The starting design is an 89-residue minibinder with three helices, set against the nucleoid-associated protein DESAMIL20_827 from Desulfurella. Its first helix lies across helical parts of the target, while a loop and the second helix gather around the target's N-terminal end. Every structure and outcome here is computed, and none has been checked by experiment.

Target sequence: MTKGFGGFDMNSLMSQAKKMQKEIERIQQEAAKEITQVSVGGGMITVSANGDGEVVEIKISKELLSDDVEMLEDLLLSGVNEAIRKAKEKVKEKMSALTGGISIPGL

Starting binder sequence: SNLSFKQKLLVFVQLARLMLEEAKEGDEGGLFNFSPFENVEELKKFFKELAEEFMKVFGIEDEEDRKKLNKLSEKFFKIFAKLFKKRRQ

Computed backbone of the complex, before any changes:
Amino acid sequence: MTKGFGGFDMNSLMSQAKKMQKEIERIQQEAAKEITQVSVGGGMITVSANGDGEVVEIKISKELLSDDVEMLEDLLLSGVNEAIRKAKEKVKEKMSALTGGISIPGL
Amino acid sequence: SNLSFKQKLLVFVQLARLMLEEAKEGDEGGLFNFSPFENVEELKKFFKELAEEFMKVFGIEDEEDRKKLNKLSEKFFKIFAKLFKKRRQ
Repeated sequence: MTKGFGGFDMNSLMSQAKKMQKEIERIQQEAAKEITQVSVGGGMITVSANGDGEVVEIKISKELLSDDVEMLEDLLLSGVNEAIRKAKEKVKEKMSALTGGISIPGL
Repeated sequence: SNLSFKQKLLVFVQLARLMLEEAKEGDEGGLFNFSPFENVEELKKFFKELAEEFMKVFGIEDEEDRKKLNKLSEKFFKIFAKLFKKRRQ
């Protein structure tokens, strides 16, 4: 048994820390797989991104395809950037919730 | 063992938060309570030992990383010390 101050078992504390490590790893893995979808242009473009910041799907209304290509490009830029931003923000929010608002050096 | 340092800090925070919640519930069985400590100095020593054991188990060897973890442990010690003093008047 690892020596603990006042009789506490440091091995039990470290065992609990290892369990928390596993849970944090699980949350990160699940958050990375979570799909965030955004719509731009009144729903004419939808973009989906995962928590790793990868765009996994873009859907474009056929009506938009017959319009000004510059408009299509602007809407795609907007949708892609917003989808990535929101997907990454969800991961950040889940990790921040685990700290409970306590300041962590280097974060 | 393949966690980033930032993730290891998060683990330490989560452990400390669980300890704090248990300390607020009194001296019942659990991971942590104040009953073994006679004074704040013993509590301070405990948090130094906790940080050292954590760094050993989680492989935190970089000097700057160790300084950051020790600073975090001291922040938690101060929180626990306030609660400890409040309960002892």

On helix 1, the binder's Leu10 sits among the target's Ile24, Met95, Leu98 and Thr99, and its Val11 faces Ala17, Met20, Gln21 and Ile24. The binder's Phe37 and Phe46 meet the target's Phe5 and Phe8, while helix 3 reaches Ile102 and Pro105 in the target's C-terminal loop. Each design below changes the binder and is compared with the working design, the best one up to that point.

When Leu18Met, Pro36Asp and Glu49Lys are introduced into the starting design, predicted binding is essentially unchanged. Met18 keeps leucine's contacts with the target's Gln16 and Met20. In the binder's loop, Asp36 gives up proline's hold on the target's Gly6 and Phe8, while on helix 2, Lys49 settles against the target's Met10. Gain and loss may cancel, and none of the changes is kept.

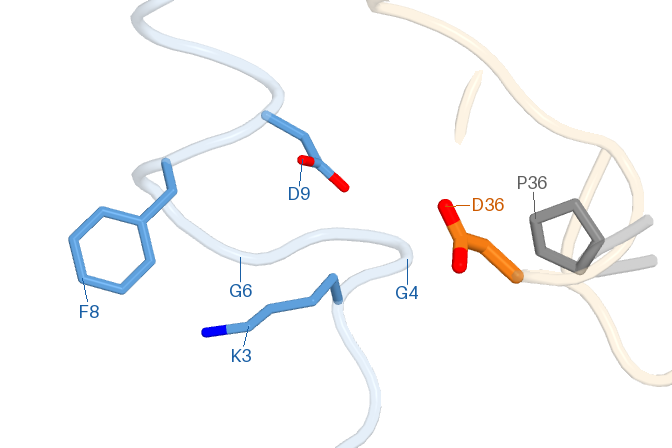
Pro36Asp near the target's Gly6 and Phe8, with the old side chain in gray, the new one in orange and target residues in blue. In every panel, a dashed line is a polar contact in that particular model; only those that persist from model to model count as bonds in the text.

Introducing Leu9Phe, Glu42Tyr and Glu53Met is expected to lower binding. Phe9 adds the target's Pro105 to its Ile104 contact, Tyr42 meets the target's Phe5 and hydrogen-bonds to the Gly6 backbone, and Met53 stays against the target's Met10 and Met14. Elsewhere, though, the binder's Val13, Arg17 and Leu31 lose contacts. The larger side chains may shift the fit, but no single change can be blamed.

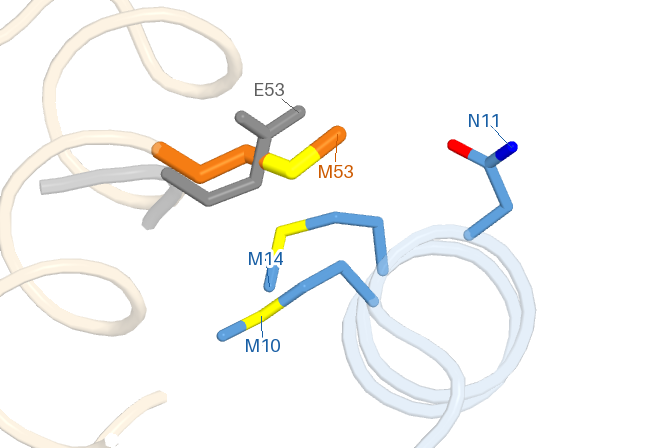
Glu53Met beside the target's Met10, Asn11 and Met14.

With Glu42Asp alone, the modeled complex holds as before. This helix 2 glutamate only grazes the target's Phe5, and the shorter aspartate has no lasting contact, so there is probably little to lose. The starting design remains the working design.

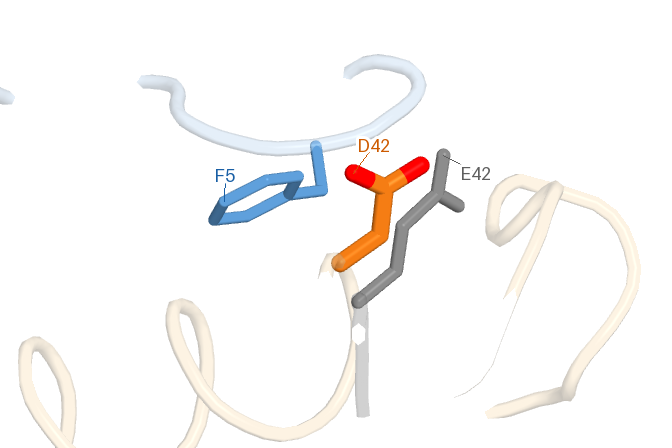
Glu42Asp near the target's Phe5.

Leu10Ile, Val11Thr and Leu18Met, all on helix 1, are together likely an improvement. Ile10 stays with the target's Ile24, Met95 and Leu98 but lets go of Thr99. Thr11 keeps the target's Ala17, Met20 and Gln21 and drops Ile24, while Met18 matches leucine's contacts. Threonine is about valine's size, with a hydroxyl that could suit the neighboring glutamine, but the contacts do not explain the gain. All three changes enter the working design.

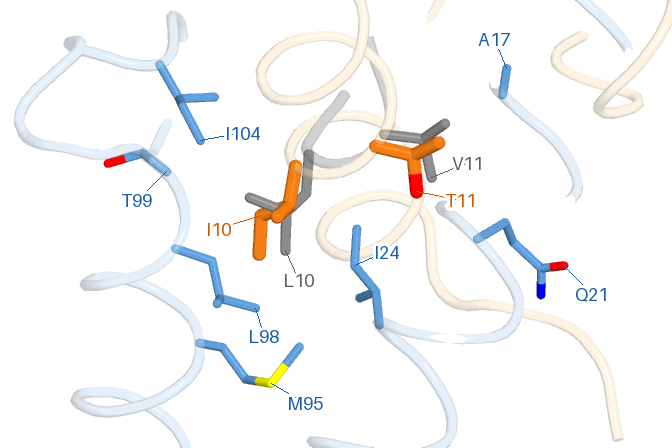
Leu10Ile and Val11Thr among the target's Ala17, Gln21, Ile24, Met95 and Leu98.

Modeled next are Leu3Met, Phe32Tyr and Asn33His, which appear to leave binding unaffected. Met3, at the start of helix 1, rests against the target's Gln21 as leucine does. The two loop positions have no steady partner on the target before or after, which may explain their tolerance. These changes are set aside.

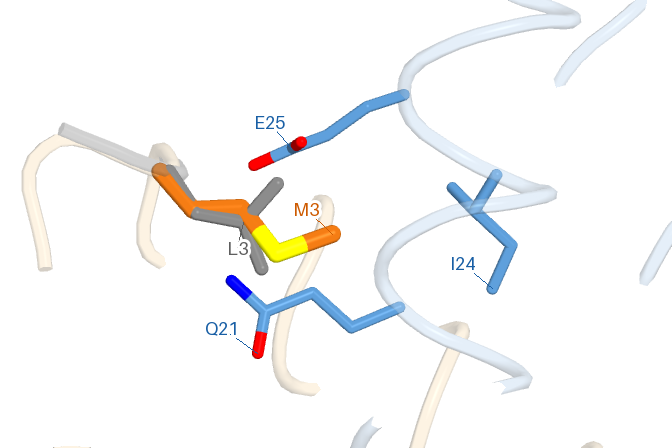
Leu3Met near the target's Gln21, Ile24 and Glu25.

Glu49Lys by itself likely makes the binder neither tighter nor looser. Lysine's long hydrocarbon stem can lie against a methionine, and here it turns a glancing touch on the target's Met10 into a fuller contact. That seems too little to matter, and the working design stands.

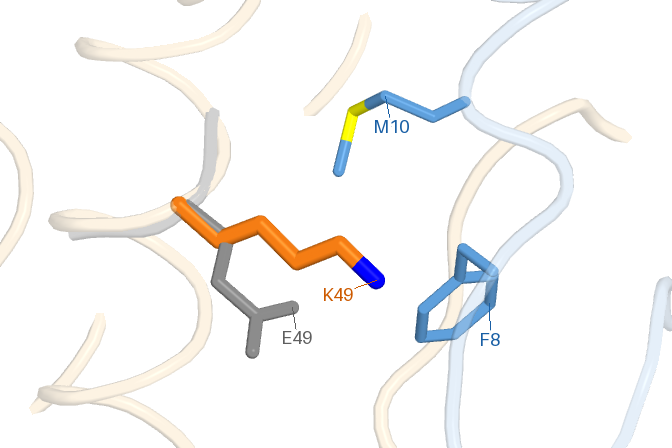
Glu49Lys near the target's Phe8 and Met10.

When Leu15Ile, Met18Tyr and Leu72Phe go into the working design, predicted binding weakens. Ile15 adds the target's Leu13 and Ala17 to Gln16 and Met20, and Phe72 on helix 3 reaches the target's Ile102 and Pro105. Tyr18 keeps the target's Met20 but loses Gln16. A branched isoleucine or a stiff ring may fit this helical face less comfortably than the side chain it replaces, although the effects cannot be separated.

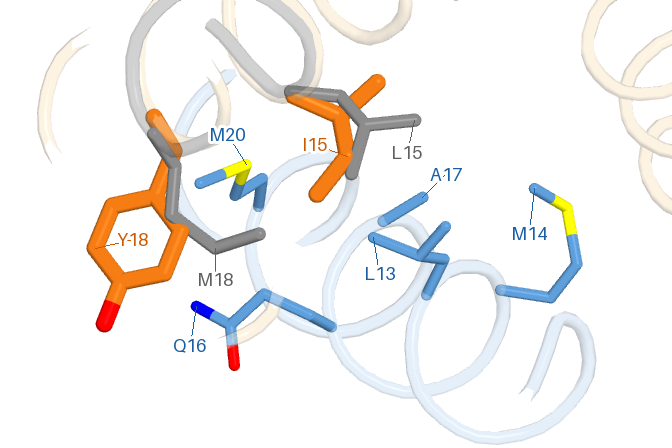
Leu15Ile and Met18Tyr facing the target's Leu13, Gln16, Ala17 and Met20.

Introducing Gln7Leu is predicted to raise binding. The helix 1 glutamine lies against the target's Ile24 and Gln28; leucine keeps both and adds Glu25, and the binder's Leu3 now reaches Gln28 too. Leucine favors helices, and it plausibly covers Ile24 and the carbon stems of its polar neighbors better than an amide does. This lone change earns the credit and is carried forward.

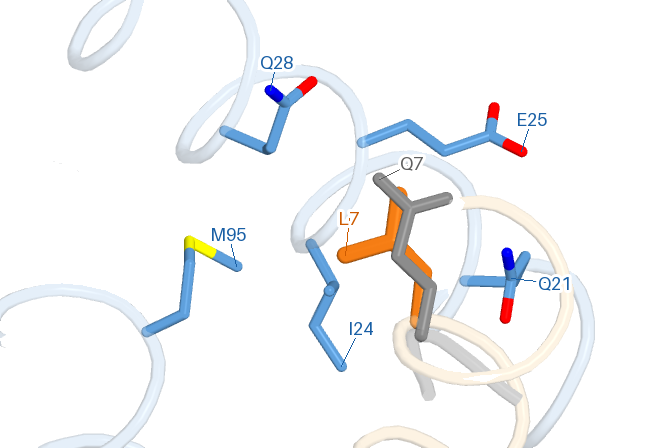
Gln7Leu beside the target's Ile24, Glu25 and Gln28.

Owing to Leu15Lys, Arg17Tyr and Leu31Phe together, the modeled complex weakens. Lys15 trades the target's Ala17 for Leu13 and brings a charge next to Met20. Tyr17 replaces arginine's hydrogen bond to the target's Leu98 backbone with one to Thr99. In the loop, Phe31 keeps the target's Gln16 but loses Ser12 and Leu13, and the binder's Gln14 and Met18 both leave Met20. Poorer cover of this hydrophobic stretch is a plausible cause.

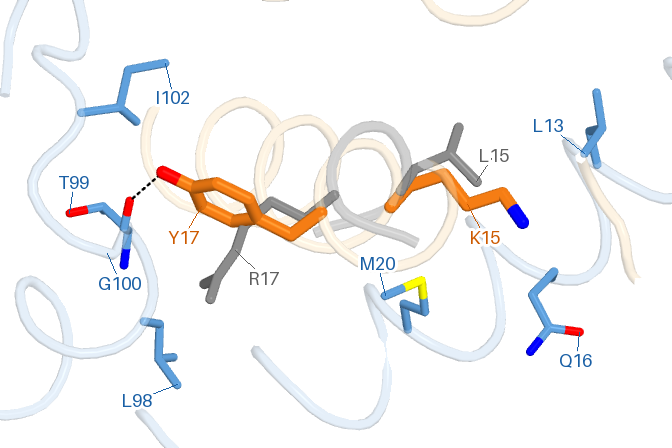
Arg17Tyr and Leu15Lys with the target's Leu13, Met20, Leu98, Thr99 and Ile102.

Val13Ile is likely a wash. On helix 1, valine already touches the target's Thr99 and Ile104, and the slightly longer isoleucine also reaches Ile102. Either branched hydrophobic residue seems adequate, so valine stays.

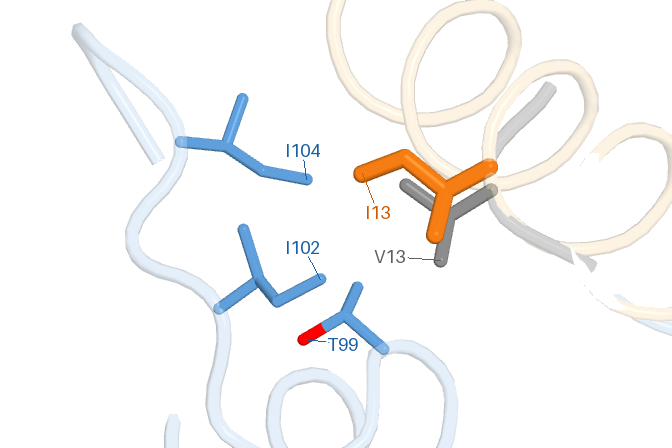
Val13Ile with the target's Thr99, Ile102 and Ile104.

The next design models Glu38Asp, and binding appears unaffected. Neither acid makes steady contact with the target from this loop position, and the charge is the same. The change is not kept.

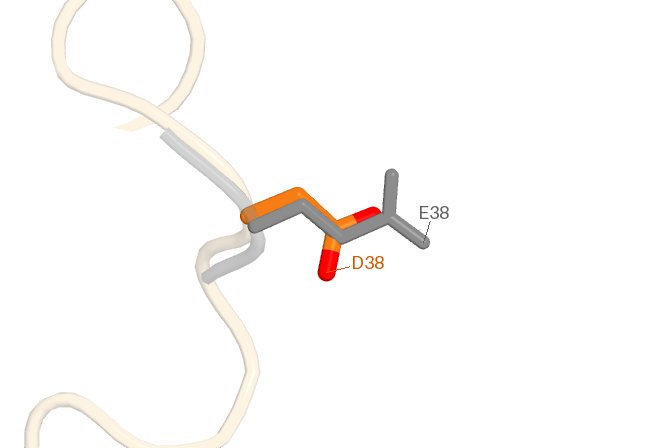
Glu38Asp, with no target residue close enough to draw.

Ile10Phe, Leu15Ile and Lys75Arg likely make a looser binder than the working design. Phe10 gains the target's Ile104 but loses Leu98 and Leu107, so the ring may be a poor shape for this pocket. Ile15 swaps the target's Ala17 for Leu13 and Gln16. On helix 3, Arg75 loses lysine's hydrogen bond to the target's Ser103 backbone and merely brushes that loop. Any of the three could contribute.

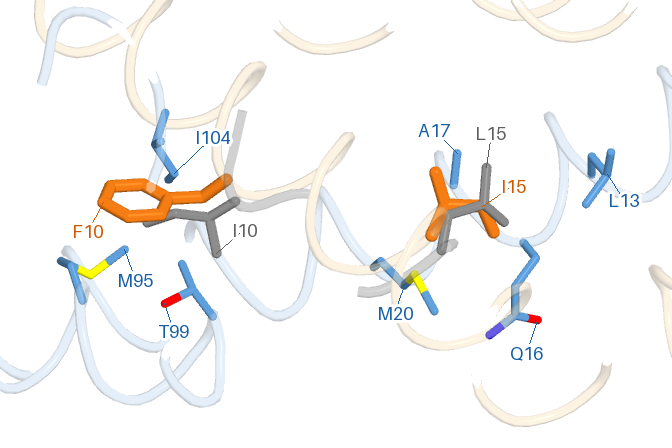
Ile10Phe and Leu15Ile among the target's Leu13, Gln16, Met20, Met95 and Ile104.

When Lys6Ile, Glu49Lys and Lys68Glu are introduced, predicted binding improves. Ile6 on helix 1 keeps lysine's contact with the target's Leu107 and adds Gly106. Position 49 only skims the target's Met10, and Glu68 on helix 3 eases away from the target's Pro105. Since Glu49Lys was neutral earlier, a hydrophobic partner for the target's nonpolar tail is an appealing explanation, though Lys6Ile is never tested alone. All three join the working design.

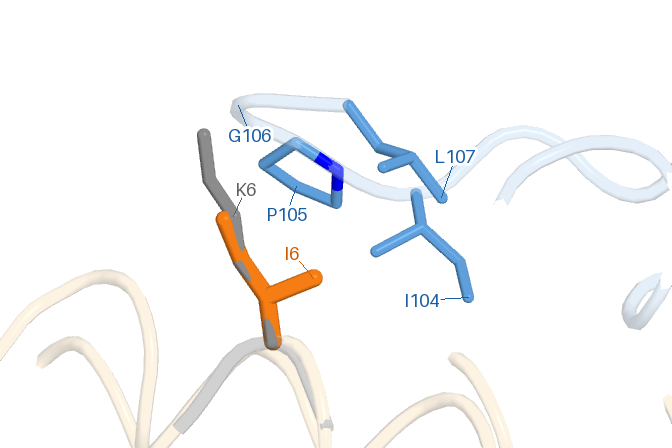
Lys6Ile beside the target's Ile104, Pro105, Gly106 and Leu107.

Introducing Asp62Glu is expected to leave binding intact. This loop residue has no lasting contact with the target at either length, and the working design keeps aspartate.

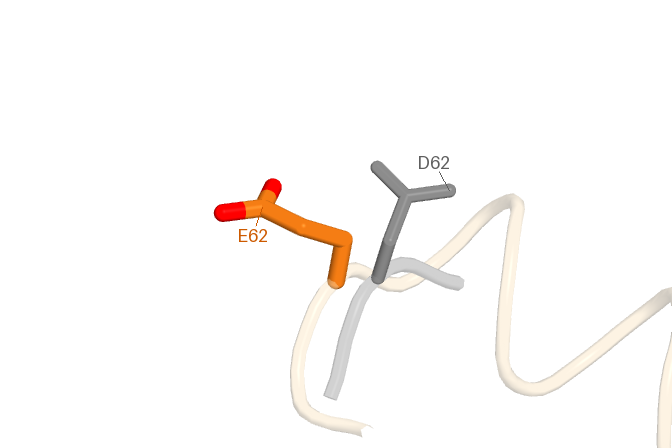
Asp62Glu, with no target residue within drawing range.

With Glu42Asp tried on the current working design, the modeled complex again holds as before. This time glutamate does rest against the target's Phe5, and aspartate pulls back to a light touch, while the binder's Ile10 picks up the target's Thr99. The contact from position 42 looks dispensable, and the change is dropped.

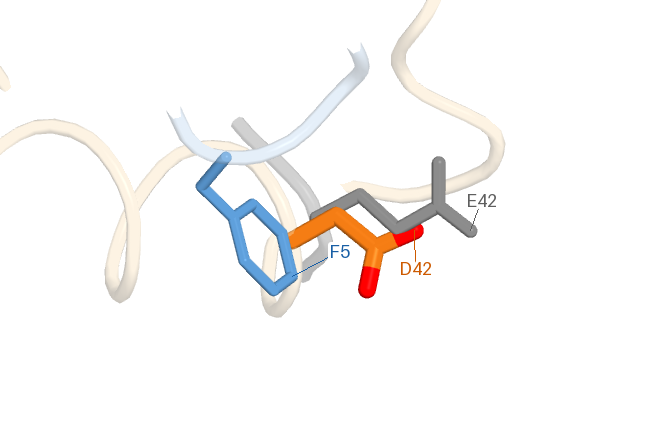
Glu42Asp next to the target's Phe5.

Val13Ile, Pro36Asp and Glu52Lys are likely a wash as a set. Ile13 adds the target's Ile104 to Thr99 and Ile102, while position 52 on helix 2 stays off the interface. Asp36 loses the target's Gly6 and Phe8, and the binder's Phe32, Asn33 and Phe37 also leave Phe8. That so much can go suggests these loop contacts count for little, unless Ile13 compensates. Nothing is carried forward.

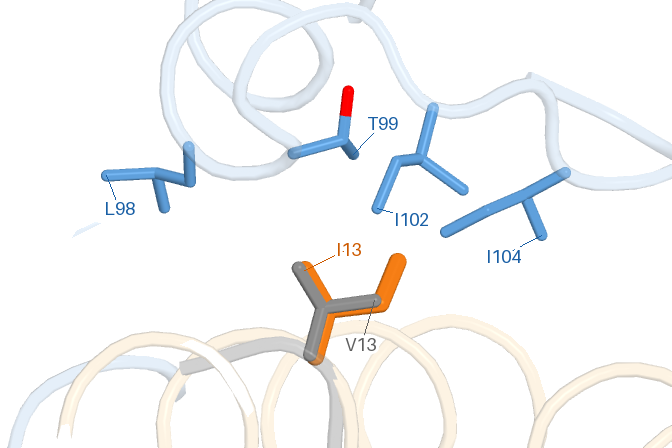
Val13Ile near the target's Thr99, Ile102 and Ile104.

Val13Ile is then modeled alone, and it appears to leave binding unaffected. Isoleucine touches the target's Thr99 and Ile102 just as valine does, so its extra carbon seems to buy nothing. Valine is retained.

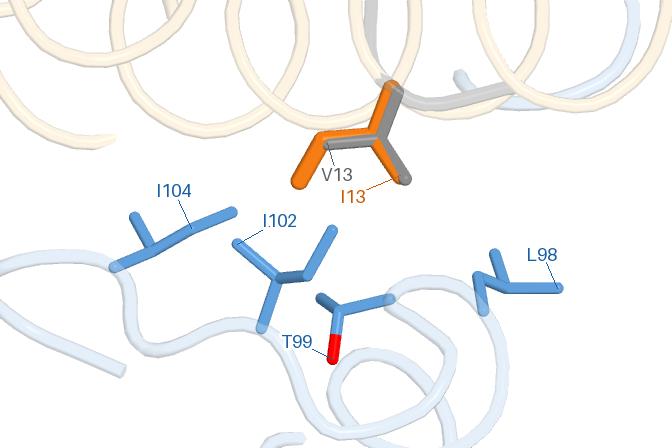
Val13Ile alongside the target's Leu98, Thr99, Ile102 and Ile104.

The best design overall carries Lys6Ile, Gln7Leu, Leu10Ile, Val11Thr, Leu18Met, Glu49Lys and Lys68Glu. It is predicted to bind far better than the start, with a confidently modeled interface.

Final binder sequence: SNLSFILKLITFVQLARMMLEEAKEGDEGGLFNFSPFENVEELKKFFKKLAEEFMKVFGIEDEEDRKELNKLSEKFFKIFAKLFKKRRQ

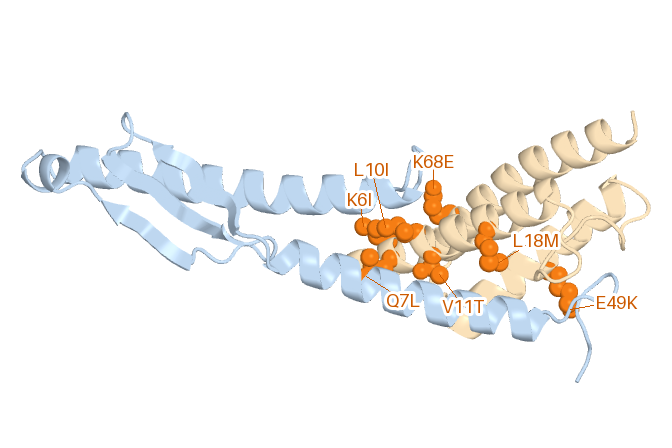
The final complex, with the target in pale blue, the binder in pale orange and the side chains that differ from the start as orange spheres.

For this target, the predictions favor a binder whose first helix presents aliphatic side chains of moderate size. The clearest case is leucine at position 7, over the target's Ile24. The favored set also has isoleucine at 6 for the target's Leu107, isoleucine at 10 for the pocket around Met95 and Leu98, and leucine at 15 and methionine at 18 for Met20. Valine or isoleucine serves at 13. Polar groups fit where they find partners: in the final model, the binder's Thr11 hydrogen-bonds to the target's Gln21, and its Gln14 and Arg17 to the Leu98 backbone.

The binder's Leu31, Phe37, Phe46, Leu50, Phe54 and Phe58 supply further hydrophobic cover from the target's Phe5 to Gln21, though most are never varied. Swapping one acid for another at binder positions 38, 42 or 62 makes no predicted difference.

The predictions discourage replacing Leu15 or putting aromatic rings at helix 1 positions 9, 10, 17 and 18. Every design that does so fares worse, although always with other changes present. Several of those designs gain new contacts, which suggests that a side chain's fit matters more here than how much of the target it can reach.